User: My target is a Bacteroidota 2-amino-4-hydroxy-6-hydroxymethyldihydropteridine pyrophosphokinase: MNQTYLLLGANLGKPLEQLAEARIQIEHHIGRLTKASGLYESEAWGLEDQPNFINQVIKVETILSPDDLLKQTQQIETNLGRVRHEKWGARLIDIDILYYNNSCINQENLTIPHPYIQERNFVLAPLAEIAADFEHPVLHKTNLVLFQNCKDSLSVNILK

The starting design is an 88-residue minibinder: MSEEQKIYYRLAEKYGDEITELLIKTRREVKRRKYNVTKEEVRKGFREYLEENLPELSEEEIEILIKYFLVILVHMLWGLNKEEFIEN

In silico complex, binder last:
């Protein structure tokens, strides 16, 4: 049984509904959600009155390998993007793999830990909420320390 | 809301499937290349897709869509340099 942290992101259409459906699809195709952060809102940088981005980090138990995990996250993104609703228009859900156990993987199409975890508040704020003491296996610092040291200018607000 | 934003949201609603497909494909390609892409390469890909799949779009409409796509893409692909890509 493997432990993975996934970042969910949505902006277009109905982001809260998209995040909820993504969690359902993840439980169905990937594994059991054991922890979920609150929802974090950030402004769309560079545009006024754009709907904000909403992010959430979840912890998932899975029997999938890293490659199969990637394939399933990509399939869920595609499926949710192609489900047409009359009032949603363009919609996009992002599912990024942040950590997979304590593994370090650097393949052509897959890098774990995600190479930019330390660079963004919308990743580190939810990680610090549910995985504060988890140590980044390359940087050898906890998510809480990474969050405290983060120099991202984009602020985030928790919705819950 | 600016006139440009009104145009963007109308197009995003009308062409939601095409826009979603483009953004998904672009996100995957940039990740496959480990974020080794330029703003010019991404803009060219956006324009080629829009011209091929939505030939009814005016030049103004294409430029509006590309402007908004770059903002969305930088947020989705958080390894890209946002100052480089959102230079307006």
């Amino acid at each position: 049984m493997n432990q993975t942290y996934l970042l969910l992101g949505a902006n277009l259409g109905k982001p809260l509904e998209q995040l909820a459906e993504a969690r359902i699809q993840i439980e169905h195709h990937i594994g059991r959600l054991t922890k979920a952060s609150g929802l974090y809102e950030s402004e769309a940088w560079g545009l006024e009155d754009q709907p904000n981005f909403i992010n959430q980090v979840i912890k998932v138990e899975t029997i999938l390998s890293p490659d199969d995990l990637l394939k399933q996250t990509q399939q869920i993104e595609t499926n949710l993007g192609r489900v047409r609703h009359e009032k949603w228009g363009a919609r996009l859900i992002d599912i990024d793999i942040l950590y997979y156990n304590n593994s370090c993987i650097n393949q052509e199409n897959l890098t774990i830990p995600h190479p930019y975890i330390q660079e963004r508040n919308f990743v580190l704020a939810p990680l610090a909420e549910i995985a504060a003491d988890f140590e980044h296996p390359v940087l050898h610092k906890t998510n809480l320390v990474l969050f405290q040291n983060c120099k991202d200018s984009l602020s985030v607000n928790i919705l819950k | 809301m600016s006139e440009e934003q009104k145009i963007y949201y109308r197009l995003a609603e009308k062409y939601g499937d095409e826009i979603t497909e483009l953004l998904i494909k672009t996100r995957r390609e940039v990740k496959r290349r480990k974020y080794n892409v330029t703003k010019e390469e991404v803009r060219k890909g956006f324009r080629e897709y829009l011209e091929e799949n939505l030939p009814e779009l005016s030049e103004e409409e294409i430029e509006i869509l590309i402007k908004y796509f770059l903002v969305i893409l930088v947020h989705m692909l958080w390894g890209l340099n946002k100052e480089e890509f959102i230079e307006n």

Where does it sit?

Reply: Binder helix 2 lies along target Leu92 and an acidic patch of Glu77, Asp94 and Asp96. The following loop reaches target His114 and Tyr116. Helices 4 and 5 meet target Trp45, Leu47 and Phe53, while helix 1 touches target Asp49 and Ala90. All structures and binding outcomes here are computed predictions, not measurements.

User: What does p.Tyr35Met + p.Ile72Val do to the binder?

Reply: Binder Tyr35 hydrogen-bonds to target His114 and rests against Tyr116; binder Ile72 touches target Leu12. Predicted binding is about the same, so the starting sequence remains the working design. Met35 keeps the Tyr116 contact without the hydrogen bond, and Val72 meets target Phe53 instead. The mutations could each be neutral or could offset one another.

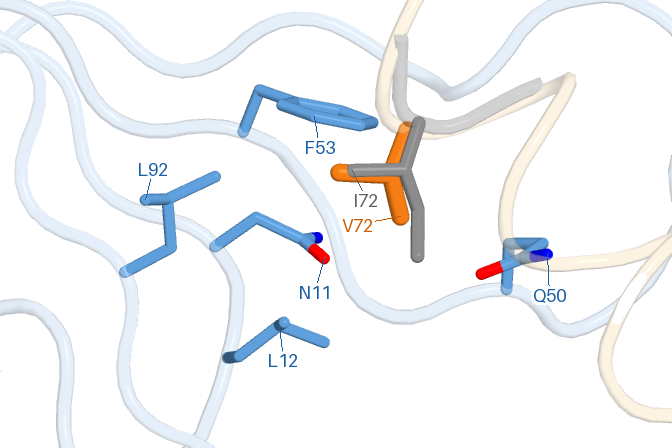
Binder p.Ile72Val near target Leu12 and Phe53, with the old side chain gray, the new one orange and target residues blue. These views use one predicted model apiece and draw its polar contacts as dashes; the description keeps to bonds found in a majority of the models.

User: What about p.Asp17Asn + p.Thr20Ser?

Reply: In helix 2, Asp17 forms a salt bridge with target Arg84, while Thr20 touches target Gly81 and hydrogen-bonds to the Arg91 backbone. This mutant is predicted to bind more tightly and becomes the working design. Asn17 trades the salt bridge for a hydrogen bond to the backbone of target Val83, and Ser20 adds one to that of Gly81. Small, neutral polar groups may suit this stretch of backbone, though neither mutation can be credited alone.

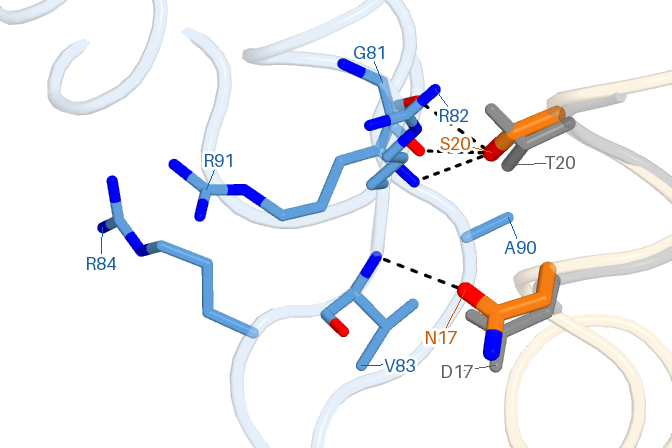
Binder p.Asp17Asn + p.Thr20Ser with target Gly81, Val83, Arg84 and Arg91.

User: How does p.Tyr35His fare?

Reply: The loop tyrosine still bonds to target His114 and leans on Tyr116. Histidine comes out behind in the prediction and is dropped. It keeps the Tyr116 contact but loses the hydrogen bond, perhaps through shorter reach. Methionine also lost that bond without a net penalty, albeit in a paired mutant, so this explanation is incomplete.

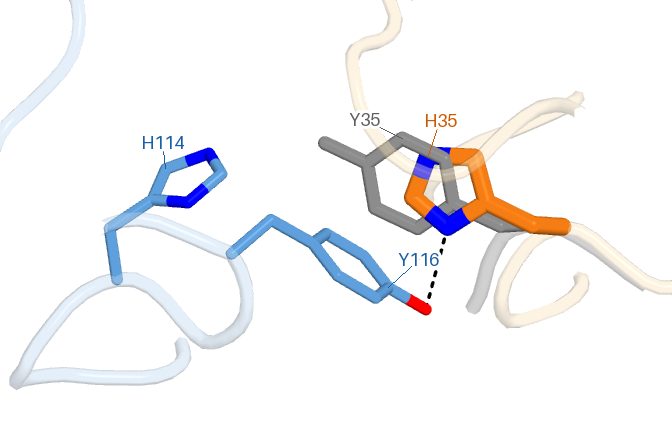
Binder p.Tyr35His beside target His114 and Tyr116.

User: And next door, p.Lys34Ala?

Reply: Binder Lys34 hydrogen-bonds to target Thr111 and the backbone of Gln107 and Glu108. The result is a predicted loss, so lysine stays. Alanine makes no lasting contact, and binder Tyr35 loses its bond to target His114. Lysine's long chain and terminal amine probably fasten this loop to the target.

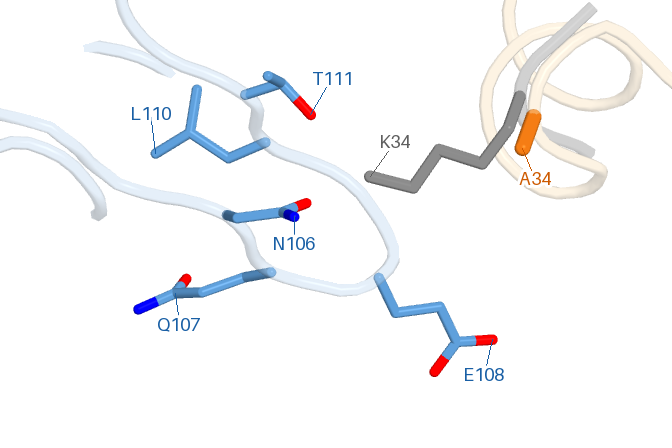
Binder p.Lys34Ala with target Gln107, Glu108 and Thr111.

User: What happens with p.Lys82Pro?

Reply: Lys82, in binder helix 5, lies against target Trp45. Proline brings a predicted gain and joins the working design. It also touches Trp45, while hydrogen bonds from binder His75 to target Ser42 and binder Trp78 to target Arg120 disappear. The contacts don't explain the gain, although proline's rigidity might steady the local backbone.

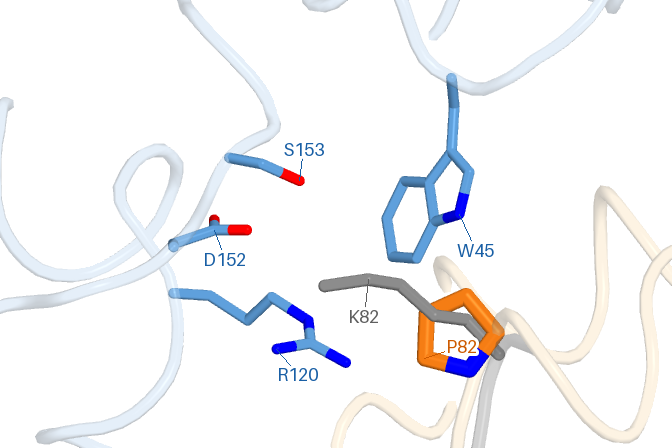
Binder p.Lys82Pro near target Trp45, Arg120 and Asp152.

User: And p.Val74Trp?

Reply: Val74, in binder helix 4, also touches target Trp45. The mutant is predicted to bind more weakly, so valine remains. Tryptophan keeps that contact, and backbone hydrogen bonds to target Arg120 appear nearby, but binder Pro82 leaves Trp45 and binder Ile72 leaves target Phe53. The bulky ring may displace its neighbors.

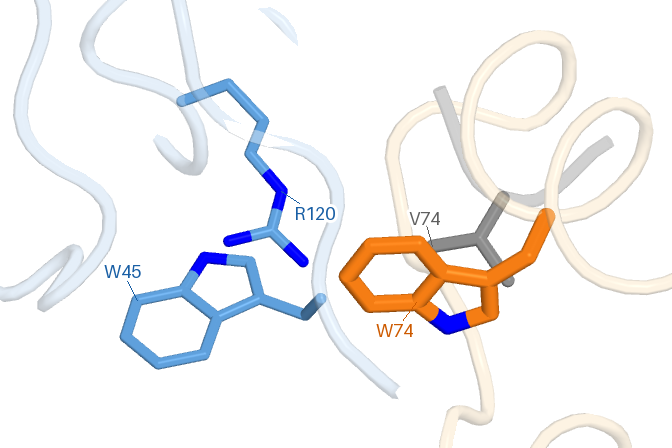
Binder p.Val74Trp with target Trp45 and Arg120.

User: What comes of p.Arg27Asn + p.Ile86Tyr?

Reply: In helix 2, Arg27 forms salt bridges with target Glu77 and Asp96 and bonds to the Ile95 backbone. In helix 5, Ile86 touches target Trp45. The pair comes out behind in the prediction and is discarded. Asn27 hydrogen-bonds only to target Asp94, and Tyr86 shifts to target Gly46. Removing a positive charge from the acidic patch is a plausible cause, but the two effects cannot be separated.

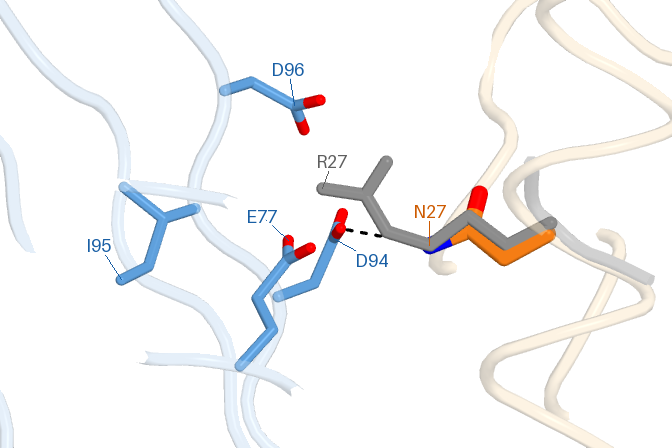
Binder p.Arg27Asn facing target Glu77, Asp94 and Asp96.

User: How about p.Tyr35Arg?

Reply: Tyrosine's partners remain target His114 and Tyr116. Arginine gives a predicted loss, and the working design keeps tyrosine. Only the Tyr116 contact survives here, and binder Asn17 and Ser20 lose bonds to target Val83 and Gly81. Taken with histidine and methionine, this hints that the site prefers a less polar side chain, though methionine's companion mutation clouds the comparison.

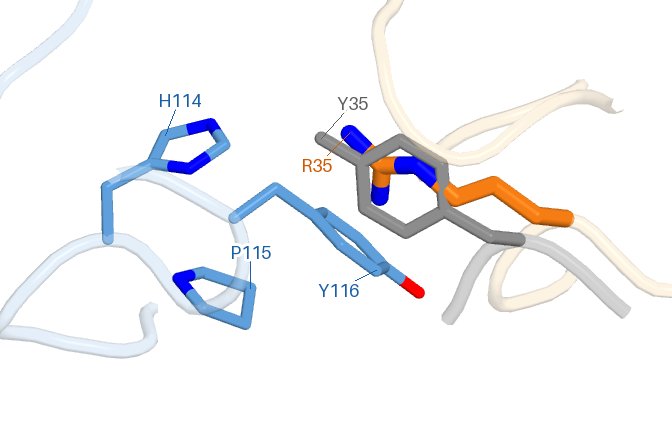
Binder p.Tyr35Arg beside target His114, Pro115 and Tyr116.

User: What does p.Met76Ser do?

Reply: Met76, in binder helix 4, rests against target Leu92 and Asp94. Serine comes out ahead in the prediction and is carried forward. It gives up that packing and hydrogen-bonds to Asp94. A hydroxyl is probably a better neighbor for the carboxylate than a greasy side chain.

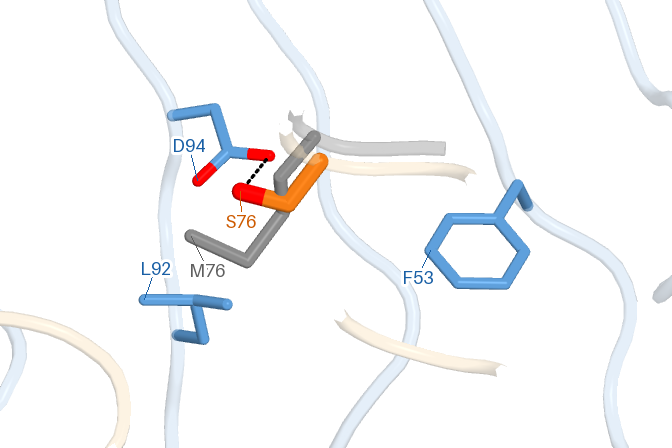
Binder p.Met76Ser with target Phe53, Leu92 and Asp94.

User: And p.Ala12Val?

Reply: Ala12, in binder helix 1, shares a backbone hydrogen bond with target Ala90. The prediction is essentially unchanged, so alanine stays. Valine preserves the bond and adds packing against Ala90, apparently too little to matter.

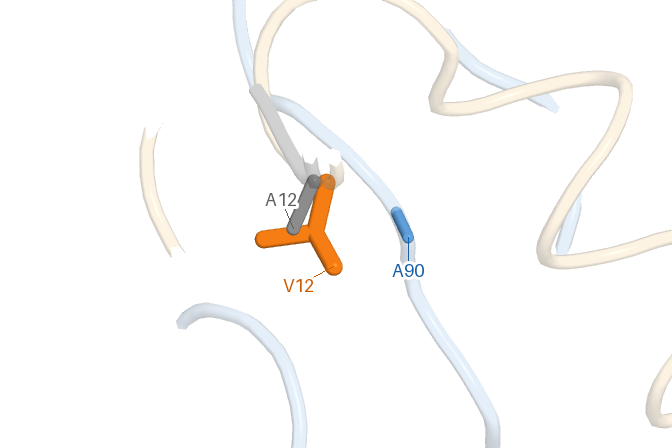
Binder p.Ala12Val next to target Ala90.

User: What about p.Gln5Arg, in the same helix?

Reply: Binder Gln5 hydrogen-bonds to the backbone of target Glu48. The mutant comes out level in the prediction and is not kept. Arginine bonds to the backbone of target Asp49 instead and lies against Asp49 and Gln50, seemingly an even trade.

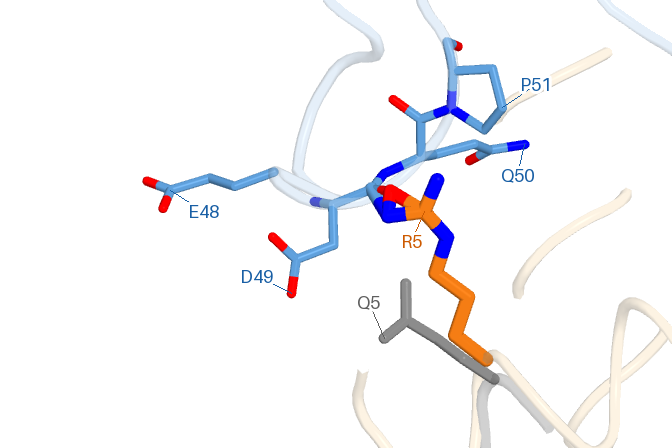
Binder p.Gln5Arg near target Glu48, Asp49 and Gln50.

User: How does p.Gly16Pro compare?

Reply: Gly16, in binder helix 2, only grazes target Val83, Gly89 and Ala90. Predicted binding hardly moves, and glycine remains. Proline sits more snugly against those residues, which suggests that extra contact alone need not help.

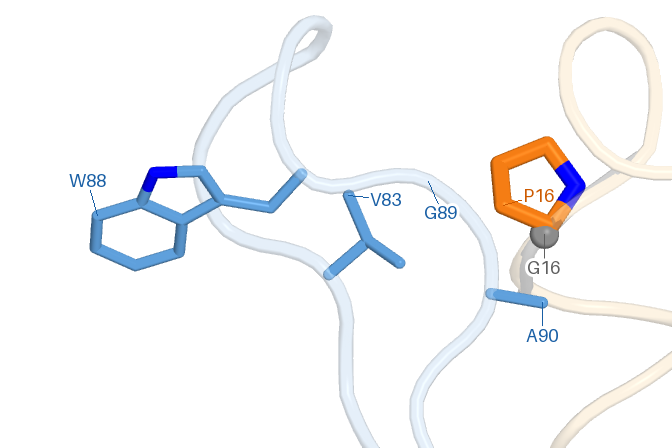
Binder p.Gly16Pro with target Val83, Gly89 and Ala90.

User: What happens with p.Ala12Leu + p.Trp78Pro?

Reply: Binder Ala12 has its backbone bond to target Ala90. The binder's loop residue Trp78 nestles among target Leu7, Asp96, Leu98, His114, Tyr116, Arg120, Phe122 and Val123. This mutant is predicted to bind more tightly, and both mutations enter the working design. Binder Leu12 keeps the backbone bond and reaches the target's own Leu12, while Pro78 retains only His114, Phe122 and Val123. Binder Ile24, Val71 and Ile72 gain packing against target Leu92, Ala44 and Phe53, respectively. The helices may settle better, but either mutation could be responsible.

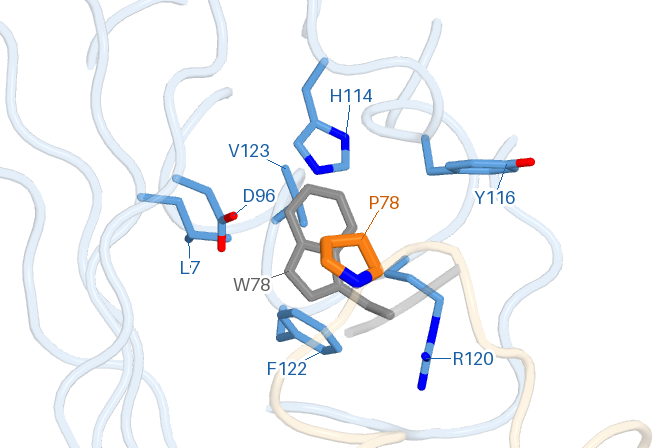
Binder p.Trp78Pro among target His114, Tyr116, Phe122 and Val123.

User: And p.Tyr8Val + p.Ile24Val?

Reply: Tyr8, in helix 1, brushes target Leu12 and Gln50; Ile24, in helix 2, presses against target Leu92. The pair produces a predicted loss and is set aside. Val8 has no persistent contact, Val24 only skims target Thr78 and Leu92, and binder Leu12 parts from target Leu12. Shorter side chains probably loosen the hydrophobic packing, with each mutation's share unknown.

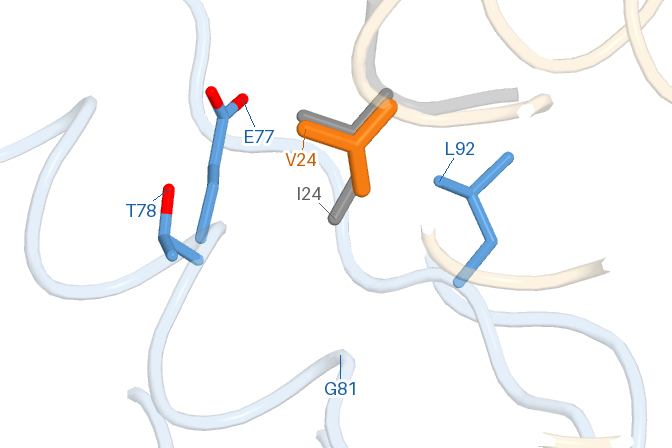
Binder p.Ile24Val near target Thr78 and Leu92.

User: What does p.Leu80Gln do?

Reply: Leu80, in a binder loop, hydrogen-bonds through its backbone to target Arg120. The mutant is predicted to bind far more weakly, so leucine stays. Glutamine keeps that bond, while binder Ile24 loses target Leu92 and binder Tyr9 gains target Pro51. These shifts don't explain so large a loss; leucine may support the binder's own fold.

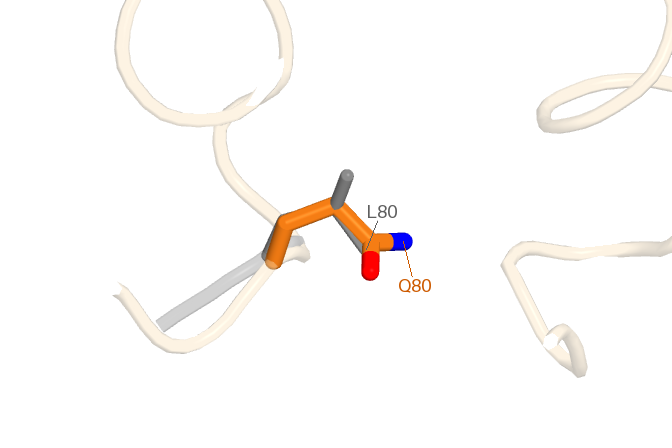
Binder p.Leu80Gln, with no target residue near enough to draw.

User: Which design is best overall?

Reply: The working design carrying p.Ala12Leu + p.Asp17Asn + p.Thr20Ser + p.Met76Ser + p.Trp78Pro + p.Lys82Pro comes out far ahead of the start in the prediction, with a confidently modelled interface.

Its sequence is: MSEEQKIYYRLLEKYGNEISELLIKTRREVKRRKYNVTKEEVRKGFREYLEENLPELSEEEIEILIKYFLVILVHSLPGLNPEEFIEN

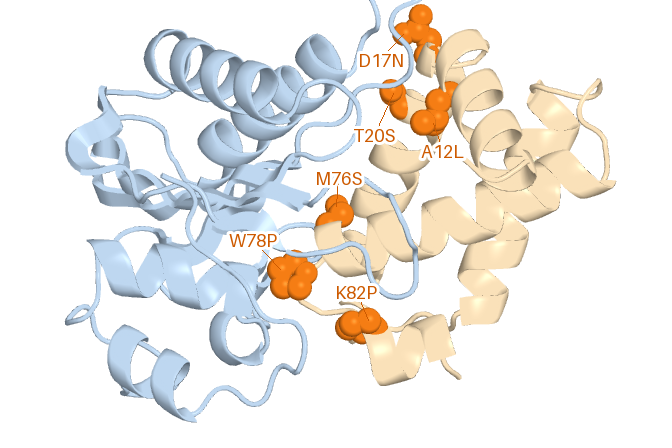
The whole final complex, with the target pale blue, the binder pale orange and side chains that differ from the start as orange spheres.

User: So what does this target want from a binder?

Reply: The predictions favor long, positive side chains at binder positions 27, 28 and 31, facing target Glu77, Asp94 and Asp96, with serine at 76 bonding to Asp94. In the loop after helix 2, they favor Lys34 for reaching target Gln107 and Thr111, and Tyr35 against target His114 and Tyr116. Binder Asn17 and Ser20, favored as a pair, hydrogen-bond to the target's backbone.

The modelled hydrophobic contacts come from binder Leu23 and Ile24 on target Leu92, and from binder Val71 and Ile72 around target Trp45, Leu47 and Phe53. Proline is favored at binder position 82, as is Leu12 together with Pro78, and position 80 does best keeping its leucine.

The predictions argue against glutamine at 80 above all, and also against alanine at 34, histidine or arginine at 35, and tryptophan at 74. They likewise disfavor shrinking positions 8 and 24 together, or combining Asn27 with Tyr86. Overall, they favor matching each patch's chemistry over simply adding bulk.